A lone tyrosine was the only aromatic residue in a binding site crowded with glutamates. That site, built from helices and loops, belonged to YojE, a protein from Bacillales, and the binder was an antibody Fv. Every complex was modelled, and every binding outcome was a prediction drawn from those models, never a measurement.

The target: MEKENVNYQQLLEEYRSIWNNRLLTAKDQTSEETLIQAIKRELLDENSHPRIRKDKYEKFYSAVKRVTASQISNESKVKFIEMHIEMMEEIS

The starting antibody: VH: EVQLVESGGGLVQPGGSLRLSCAASGFTFRRARIHWVRQAPGKGLEWVASIYILWGEISYADSVKGRFTISADTSKNTAYLQMNSLRAEDTAVYYCARSGPFDNPRAVRVLAYWGQGTLVTVSS VL: DIQMTQSPSSLSASVGDRVTITCRASQSISSALAWYQQKPGKAPKLLIYSTSTLQSGVPSRFSGSRSGTDFTLTISSLQPEDFATYYCQQYYSSPYTFGQGTKVEIK

Predicted structure:
């Protein structure tokens, strides 16, 4: 299936809403870069103290549940899941 | 080592068609983004198209949209640029280049690896 | 479309000179700017991305900086192998436009 002109600005706005992170901005980065960094930080549980960080597989499972339960379009849900899968492969 | 080898260039009349190939090796092809960038003789660089192979994410420059089609065949580790309705202004050396994967979020669109290019001449 | 205006179009300098090339974006592109070097008959080679990050294997005499929408490539001490044409590229939004190029000639 061909996906032309993915709107990362819209995806970033949807991410902010789903994760209740209204301070996540594209300052000094593209929307795509910002979104990728946010996903990486979340999967690595970087906002938690190092000694209590959750396992990346637990975070992945939680992220997928959160995305699928959200009120965004199915197209956006698929794209978020794709991005999370790709990030899991990068941090493995 | 990363290698990209373009082929399929040549002389074609206006209105004609060509298919360029970019044979890739030395990296996980399905996870890469492949780009085509062209350079008219004596001129600068112009980005043409890109594909994120695994997920089928495609973008085109306005100058080629509707005339050019980018695609990839993972079984052959090869990307393609189908060029239709060719015009004299499409005359250029066509490079393929690779960006991605996610390993550096600030480099996902940056063209770190380039082929040697293939010449397309559109002339009567 | 985001236009990238590169200056100068050409320059001549001696080995050891400090060389500065400027690229101006027609609108904000954040830090999403790369610099490429191209020698005659060769493909471009990535030097710098994200405004100031050196690509692996690029000599430290190359540096990049930003002030607003103005981006600068600096070669602190020009070497004979630096004879080339240099291009900036924004990758903030499609189409990912290049500057027109700056040809650097060694005296």
């Amino acid at each position: 299936m061909e996906k032309e002109n993915v709107n990362y600005q819209q995806l970033l706005e949807e991410y902010r809403s789903i994760w209740n992170n209204r301070l996540l901005t594209a300052k000094d980065q593209t929307s795509e870069e910002t979104l990728i960094q946010a996903i990486k930080r979340e999967l690595l549980d970087e906002n938690s103290h190092p000694r209590i960080r959750k396992d990346k597989y637990e975070k992945f499972y939680s992220a997928v549940k959160r995305v699928t339960a959200s009120q965004i379009s199915n197209e956006s849900k698929v794209k978020f899941i794709e991005m999370h899968i790709e990030m899991m492969e990068e941090i493995s | 080592e990363v290698q990209l080898v373009e082929s399929g260039g040549g002389l074609v009349q206006p209105g004609g068609s060509l298919r360029l190939s970019c044979a890739a090796s030395g990296f996980t092809f399905r996870r890469a983004r492949i780009h085509w960038v062209r350079q008219a003789p004596g001129k600068g660089l112009e980005w043409v198209a890109s594909i994120y192979i695994l997920w089928g994410e495609i973008s085109y420059a306005d100058s080629v949209k509707g005339r050019f089609t980018i695609s990839a065949d993972t079984s052959k580790n090869t990307a393609y640029l189908q060029m239709n309705s060719l015009r004299a202004e499409d005359t250029a050396v066509y490079y393929c280049a690779r960006s991605g994967p996610f390993d550096n979020p600030r480099a996902v669109r940056v063209l770190a690896y380039w082929g040697q290019g293939t010449l397309v001449t559109v002339s009567s | 479309d985001i236009q990238m205006t590169q200056s100068p179009s050409s320059l001549s300098a001696s080995v050891g000179d400090r060389v500065t090339i400027t690229c101006r974006a027609s609108q904000s592109i954040s830090s999403a700017l790369a610099w490429y070097q191209q020698k005659p008959g060769k493909a471009p080679k990535l030097l710098i991305y994200s405004t100031s990050t050196l690509q692996s294997g690029v000599p430290s005499r190359f540096s990049g900086s930003r002030s607003g929408t103005d981006f600068t490539l600096t070669i602190s001490s020009l070497q004979p192998e630096d004879f080339a044409t240099y291009y900036c590229q924004q990758y903030y939004s499609s189409p990912y436009t290049f500057g027109q190029g700056t040809k650097v000639e060694i005296k």

Numbering ran sequentially along each chain. Residues marked heavy or light belonged to the antibody, and the rest to YojE. Each step mutated the best design so far, the template.

## Step 1: heavy 106, light 94

Heavy arginine 106 to glycine, with light serine 94 to threonine, strengthened the modelled interaction. In CDR-H3, the arginine had hydrogen-bonded to the target's Asp28 backbone and rested against Gln29, whereas glycine only grazed Glu33. Light Thr94, in CDR-L3, brushed Asn5, where serine had made no lasting contact. Heavy Asp103 gained packing against Lys40, but other contacts were lost, so the improvement had no clear structural explanation. Both mutations entered the template.

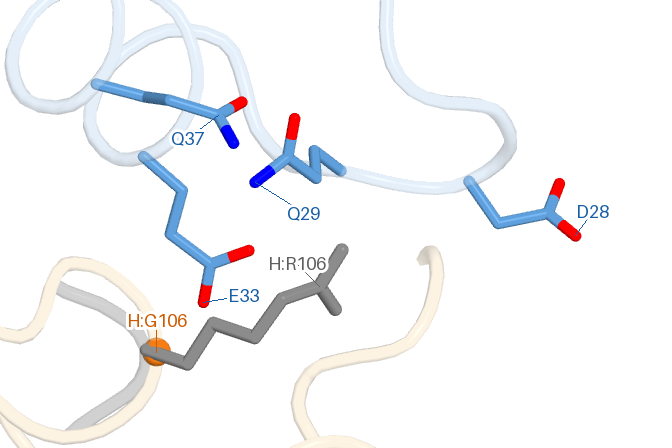
Heavy arginine 106 to glycine near Asp28, Gln29 and Glu33, with the old side chain gray, the new one orange and target residues blue. Only one of the repeated predictions is pictured each time, with dashes for its possible hydrogen bonds; the text follows the consensus of the predictions, so the two can differ.

## Step 2: heavy 57, light 94

Heavy glutamate 57 to aspartate, with light threonine 94 back to serine, was predicted to be very harmful. The glutamate, in CDR-H2, had only skimmed Val6 and Tyr8, yet the mutant could not be placed reliably on the target. Serine had been tolerated at the start, so suspicion fell on the shorter acid, though no contacts could confirm it. The template stayed.

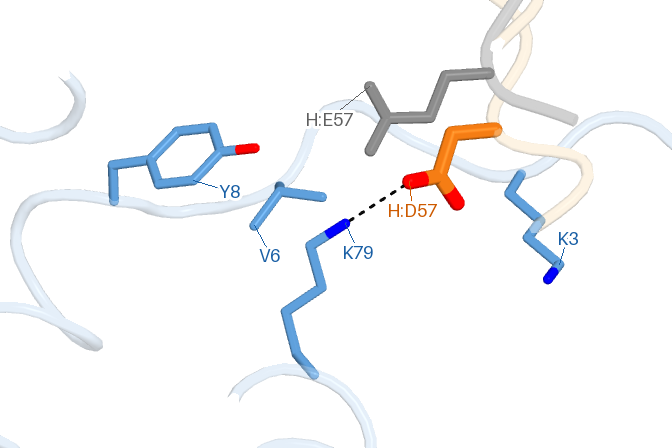
Heavy glutamate 57 to aspartate, with Val6, Tyr8 and Lys79.

## Step 3: heavy 103

With heavy aspartate 103 to alanine, the modelled interaction got stronger. This CDR-H3 aspartate had lain close to the target's Glu90, acid against acid. Alanine kept the backbone hydrogen bond to Lys40, still packed against Glu90 and added a backbone hydrogen bond to it, as did neighbouring heavy Phe102. Removing the repulsion probably let the loop settle. The alanine was carried forward.

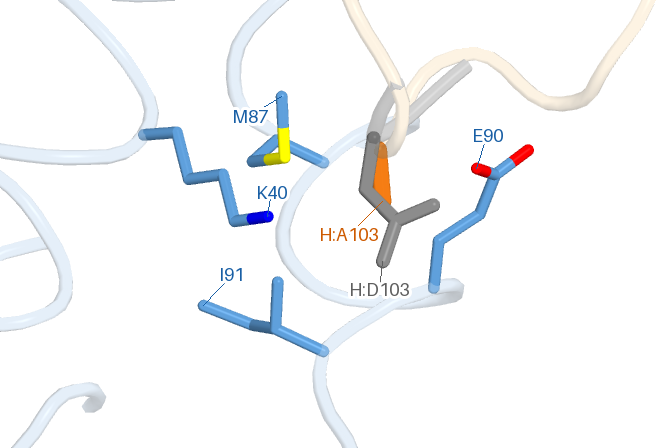
Heavy aspartate 103 to alanine, with Lys40, Met87 and Glu90.

## Step 4: heavy 52 and 108

Heavy tyrosine 52 to serine and heavy valine 108 to alanine together made the modelled interaction much weaker. In CDR-H2, serine lost the tyrosine's hydrogen bond to Glu86. In CDR-H3, valine had nestled against Glu32 and Ile36, while alanine hardly reached Ile36. Heavy Arg31 also traded its salt bridges to Glu86 and Glu89 for one to Glu90. Either truncation may have left a gap, and neither was kept.

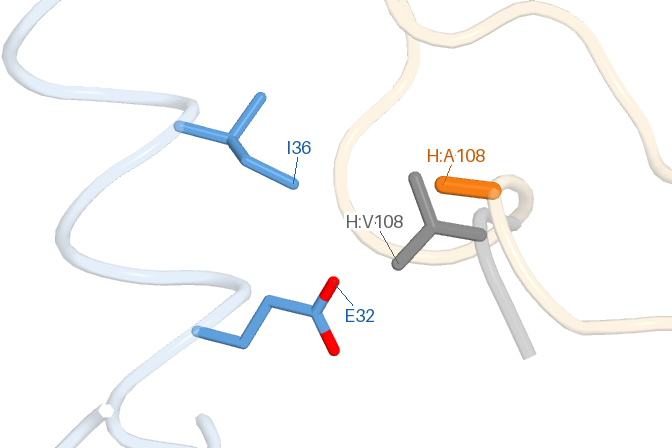
Heavy valine 108 to alanine, with Glu32 and Ile36.

## Step 5: heavy 52 and 56

Heavy tyrosine 52 to phenylalanine, paired with heavy glycine 56 to alanine, was predicted to be harmful. Without the hydroxyl, the ring lost its bond to Glu86 and merely brushed Tyr8. Alanine, also in CDR-H2, lost the glycine's faint contact with Lys3. New contacts from heavy Trp55 did not compensate. Heavy 52 seemed to need a polar tip, although the alanine might have strained the loop. Both were dropped.

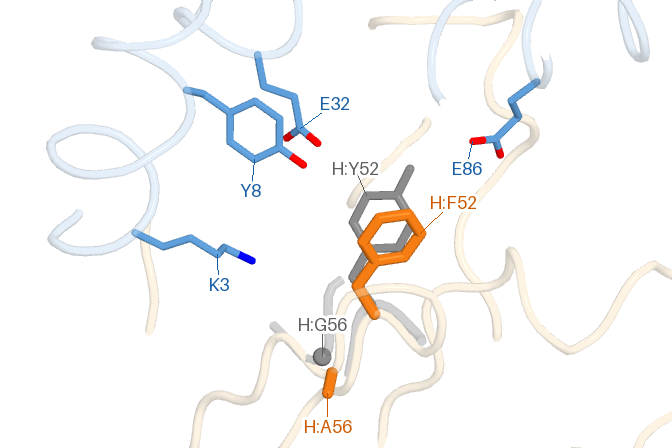
Heavy tyrosine 52 to phenylalanine and glycine 56 to alanine, with Lys3, Tyr8 and Glu86.

## Step 6: heavy 54

Heavy leucine 54 to tyrosine left the modelled interaction about the same. This CDR-H2 leucine had scarcely met Glu82, while tyrosine packed against it and formed a hydrogen bond. However, heavy Arg31 lost its salt bridge to Glu86, perhaps cancelling the gain. The template kept leucine.

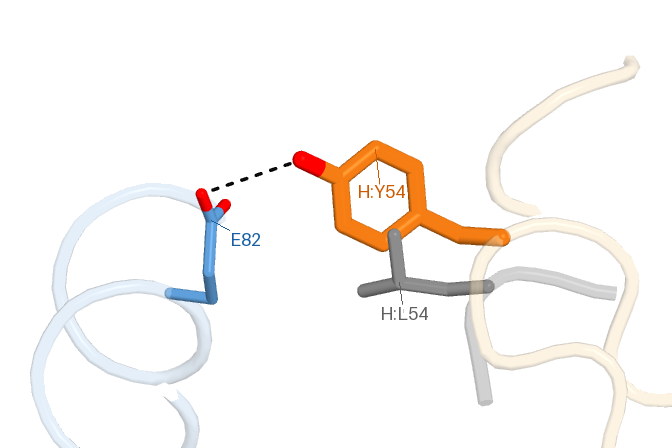
Heavy leucine 54 to tyrosine, with Glu82.

## Step 7: heavy 30 and 52

Heavy arginine 30 to phenylalanine, with heavy tyrosine 52 to arginine, was predicted to be helpful. In CDR-H1, heavy 30 went from grazing Glu82 to no steady contact. Heavy Arg52 replaced the tyrosine's bond to Glu86 with salt bridges to Glu32 and Glu86 and a hydrogen bond to Tyr8. Heavy Trp55 and Glu57 gained packing, while heavy Arg31 lost its bridge to Glu86. A long cation between acids was the likelier benefit, though it was never tested alone. Both mutations joined the template.

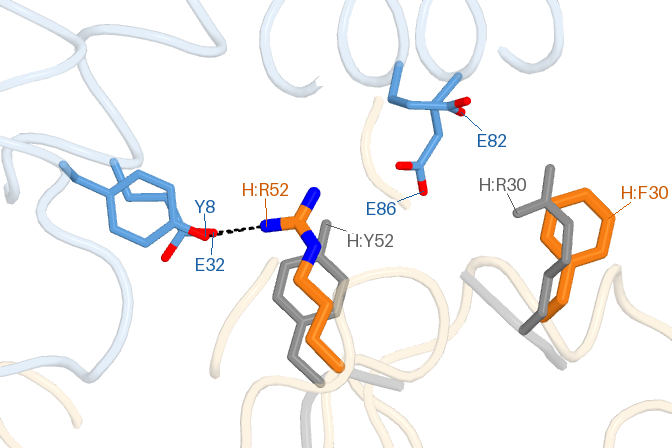
Heavy tyrosine 52 to arginine and arginine 30 to phenylalanine, with Tyr8, Glu32, Glu82 and Glu86.

## Step 8: light 51

Light threonine 51 to alanine was predicted to be harmless. Neither residue at this CDR-L2 position made lasting contact with YojE, so there was apparently little to gain or lose. Threonine remained.

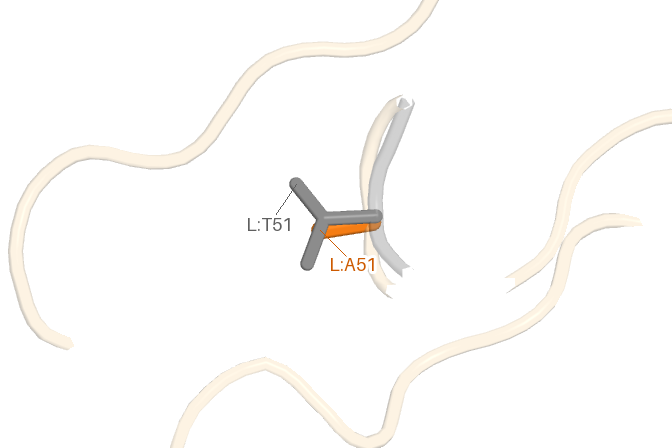
Light threonine 51 to alanine, with no target residue near enough to draw.

## Step 9: heavy 108, light 92

After heavy valine 108 to isoleucine and light tyrosine 92 to tryptophan, the modelled interaction was far weaker. Isoleucine kept the packing against Glu32 and Ile36 and added Glu33. In CDR-L3, tyrosine had lain against Met1, Glu2 and Thr30, whereas tryptophan touched Gln29 and Thr30, letting go of the target's N-terminus. That loss, or crowding by the isoleucine, could have been responsible. The pair was discarded.

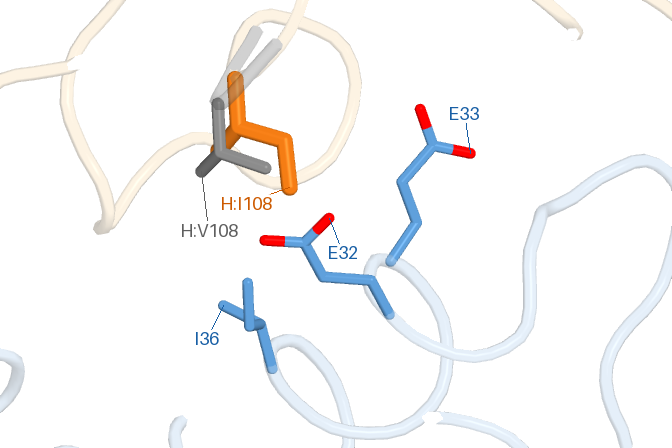
Heavy valine 108 to isoleucine, with Glu32, Glu33 and Ile36.

## Step 10: heavy 102

Heavy phenylalanine 102 to leucine made little predicted difference. Both side chains packed against Ile36, Met83, Glu86 and Met87, with the same backbone bond to Glu90. Heavy Arg52 lost its bridge to Glu86 and heavy Pro105 its contact with Glu33, at no evident cost. This largely greasy patch seemed to accept hydrophobic bulk without needing a ring. Phenylalanine stayed.

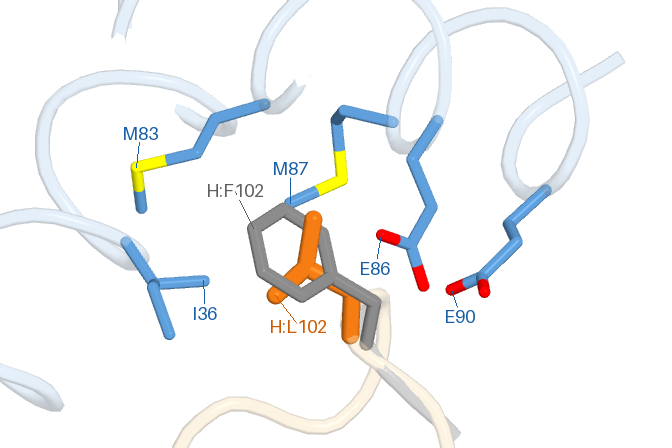
Heavy phenylalanine 102 to leucine, with Ile36, Met83, Glu86 and Met87.

## Step 11: heavy 58

Heavy isoleucine 58 to arginine barely changed the modelled interaction. The CDR-H2 backbone bond to Asn5 disappeared, and the new positive charge sat near the target's Lys3. Both changes looked unfavorable, so the contacts did not explain the tolerance. The template was unchanged.

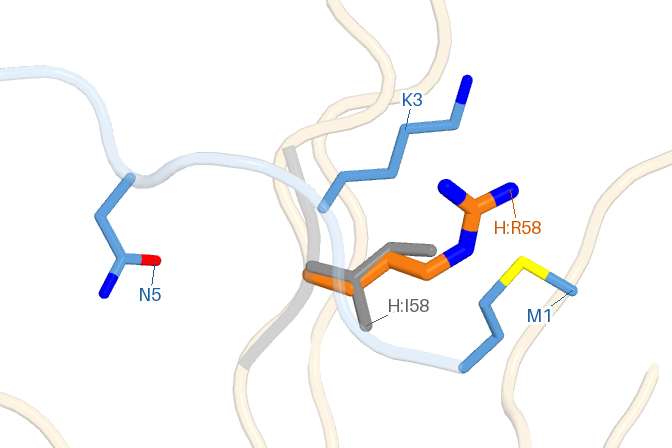
Heavy isoleucine 58 to arginine, with Met1, Lys3 and Asn5.

## Step 12: light 50 and 96

Light serine 50 to aspartate, alongside light tyrosine 96 to leucine, sharply weakened the modelled interaction. In CDR-L2, the serine had just brushed Glu33, and aspartate put a like charge beside it. In CDR-L3, the tyrosine had packed against and hydrogen-bonded to Glu4, and leucine did neither. Repulsion and a lost polar contact were both plausible causes. Neither mutation was retained.

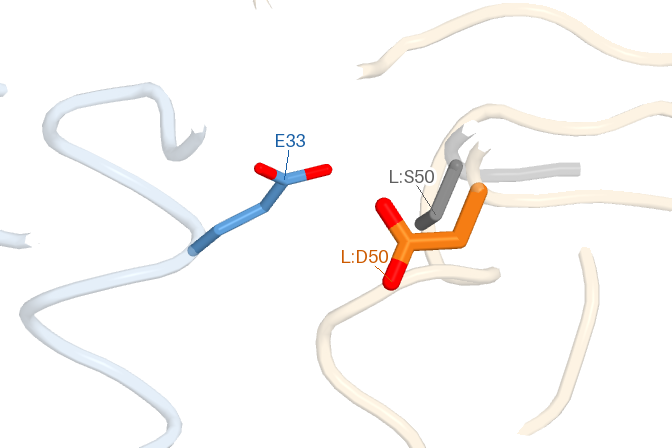
Light serine 50 to aspartate, with Glu33.

## Step 13: heavy 102, light 92

Heavy phenylalanine 102 to leucine, now with light tyrosine 92 to lysine, was predicted to be harmful. Leucine behaved as it had alone, when it was neutral, which pointed to the lysine. That residue gave up the tyrosine's packing against Met1 and Glu2 and only skimmed Thr30. Even on this acidic target, a positive charge apparently could not replace a well-seated ring. The template stood.

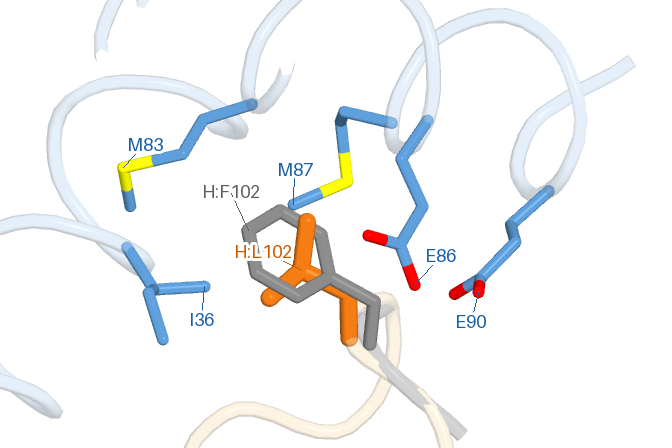
Heavy phenylalanine 102 to leucine, with Ile36, Met83, Met87 and Glu90.

## Step 14: heavy 103

Heavy alanine 103 to valine was neutral in the prediction. Side-chain packing shifted from Glu90 to Lys40, while the backbone bonds to both persisted. The position seemed to work mainly through its backbone, with room for a small branch. Alanine was retained.

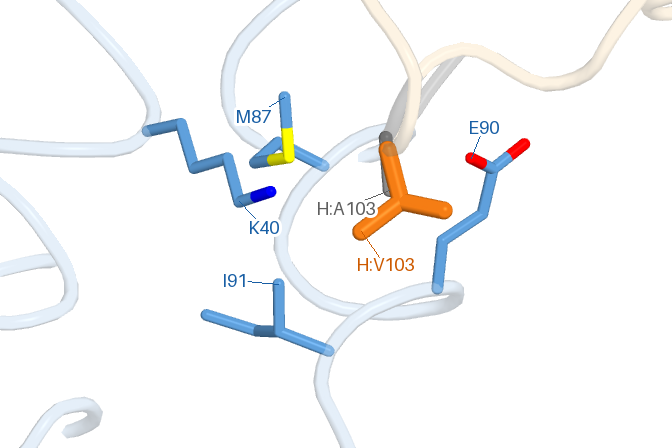
Heavy alanine 103 to valine, with Lys40 and Glu90.

## Step 15: heavy 105 and 106

The modelled interaction got weaker with heavy proline 105 to valine and heavy glycine 106 to tyrosine. Valine preserved the proline's packing against Glu33, Ile36 and Gln37. Tyrosine went well beyond the glycine, lying against Gln29 and Glu33 and hydrogen-bonding to Gln37. Added contacts could not explain a loss, but the proline and glycine may have supported the shape of CDR-H3. Both stayed in the template.

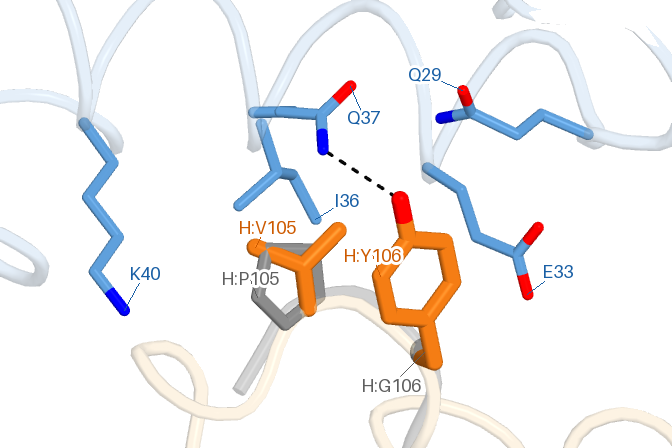
Heavy proline 105 to valine and glycine 106 to tyrosine, with Gln29, Glu33, Ile36 and Gln37.

## Step 16: heavy 58 and 103

Heavy isoleucine 58 to threonine and heavy alanine 103 to serine were together predicted to be harmless. Threonine kept the backbone bond to Asn5. Serine kept the alanine's contacts and added a hydrogen bond to Glu90, which perhaps only replaced one to water. Neither was adopted.

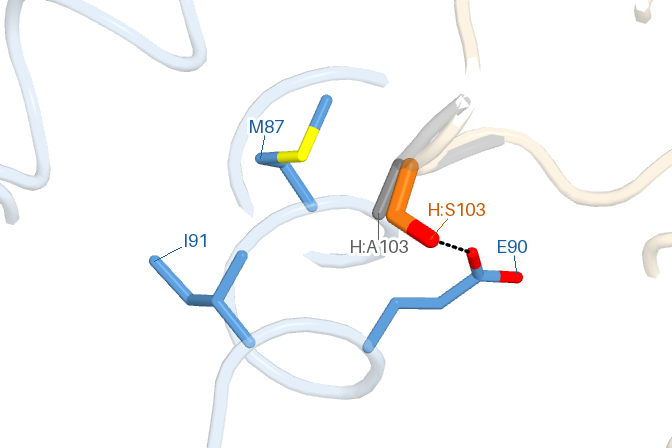
Heavy alanine 103 to serine, with Met87, Glu90 and Ile91.

## Step 17: heavy 31 and 102

Heavy arginine 31 to glutamate, combined with heavy phenylalanine 102 to leucine, weakened the modelled interaction. The CDR-H1 arginine had formed salt bridges with Glu82 and Glu89, whereas glutamate faced the like charges of Glu86, Glu89 and Glu90. Leucine again kept its packing and had been neutral alone, so the charge reversal was the probable cause. The pair was set aside.

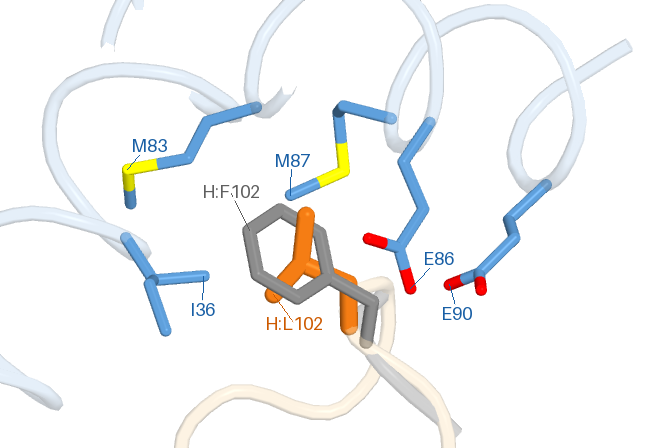
Heavy phenylalanine 102 to leucine, with Ile36, Met83, Glu86 and Glu90.

## What the predictions favored

The best design was the template from step 7, carrying heavy Phe30, Arg52, Ala103 and Gly106 and light Thr94. Its interface was modelled with confidence, and its predicted interaction was far stronger than at the start.

Its sequence: VH: EVQLVESGGGLVQPGGSLRLSCAASGFTFFRARIHWVRQAPGKGLEWVASIRILWGEISYADSVKGRFTISADTSKNTAYLQMNSLRAEDTAVYYCARSGPFANPGAVRVLAYWGQGTLVTVSS VL: DIQMTQSPSSLSASVGDRVTITCRASQSISSALAWYQQKPGKAPKLLIYSTSTLQSGVPSRFSGSRSGTDFTLTISSLQPEDFATYYCQQYYSTPYTFGQGTKVEIK

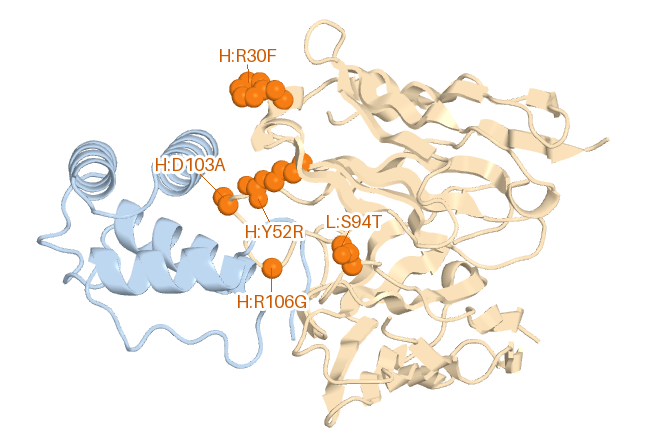
The whole final complex, with the target pale blue, the antibody pale orange and side chains that differ from the start as orange spheres.

The predictions favored positive charges that reached the target's acids: heavy Arg31 by Glu82 and Glu89, and heavy Arg52 between Glu32 and Glu86. Heavy Arg33 and Arg109 also paired with Glu32, and light Arg66 with Asp28, though these were never varied.

Packing came from phenylalanine or leucine at heavy 102, against Ile36, Met83 and Met87, and from the untested heavy Trp55 against Val6, Tyr8, Lys79 and Met83. Heavy 103 suited a small, uncharged residue whose backbone bonded to Lys40 and Glu90. Light Tyr92 and Tyr96 held the target's N-terminal loop, joined by light Thr94 at Lys3. On evidence from paired mutations, the models also preferred keeping heavy Glu57, Pro105, Gly106 and Val108.

They disfavored acids facing the target's glutamates, at heavy 31, heavy 103 and possibly light 50, and probably a short or nonpolar residue at heavy 52. Extra contacts alone did not reliably strengthen the predicted interaction.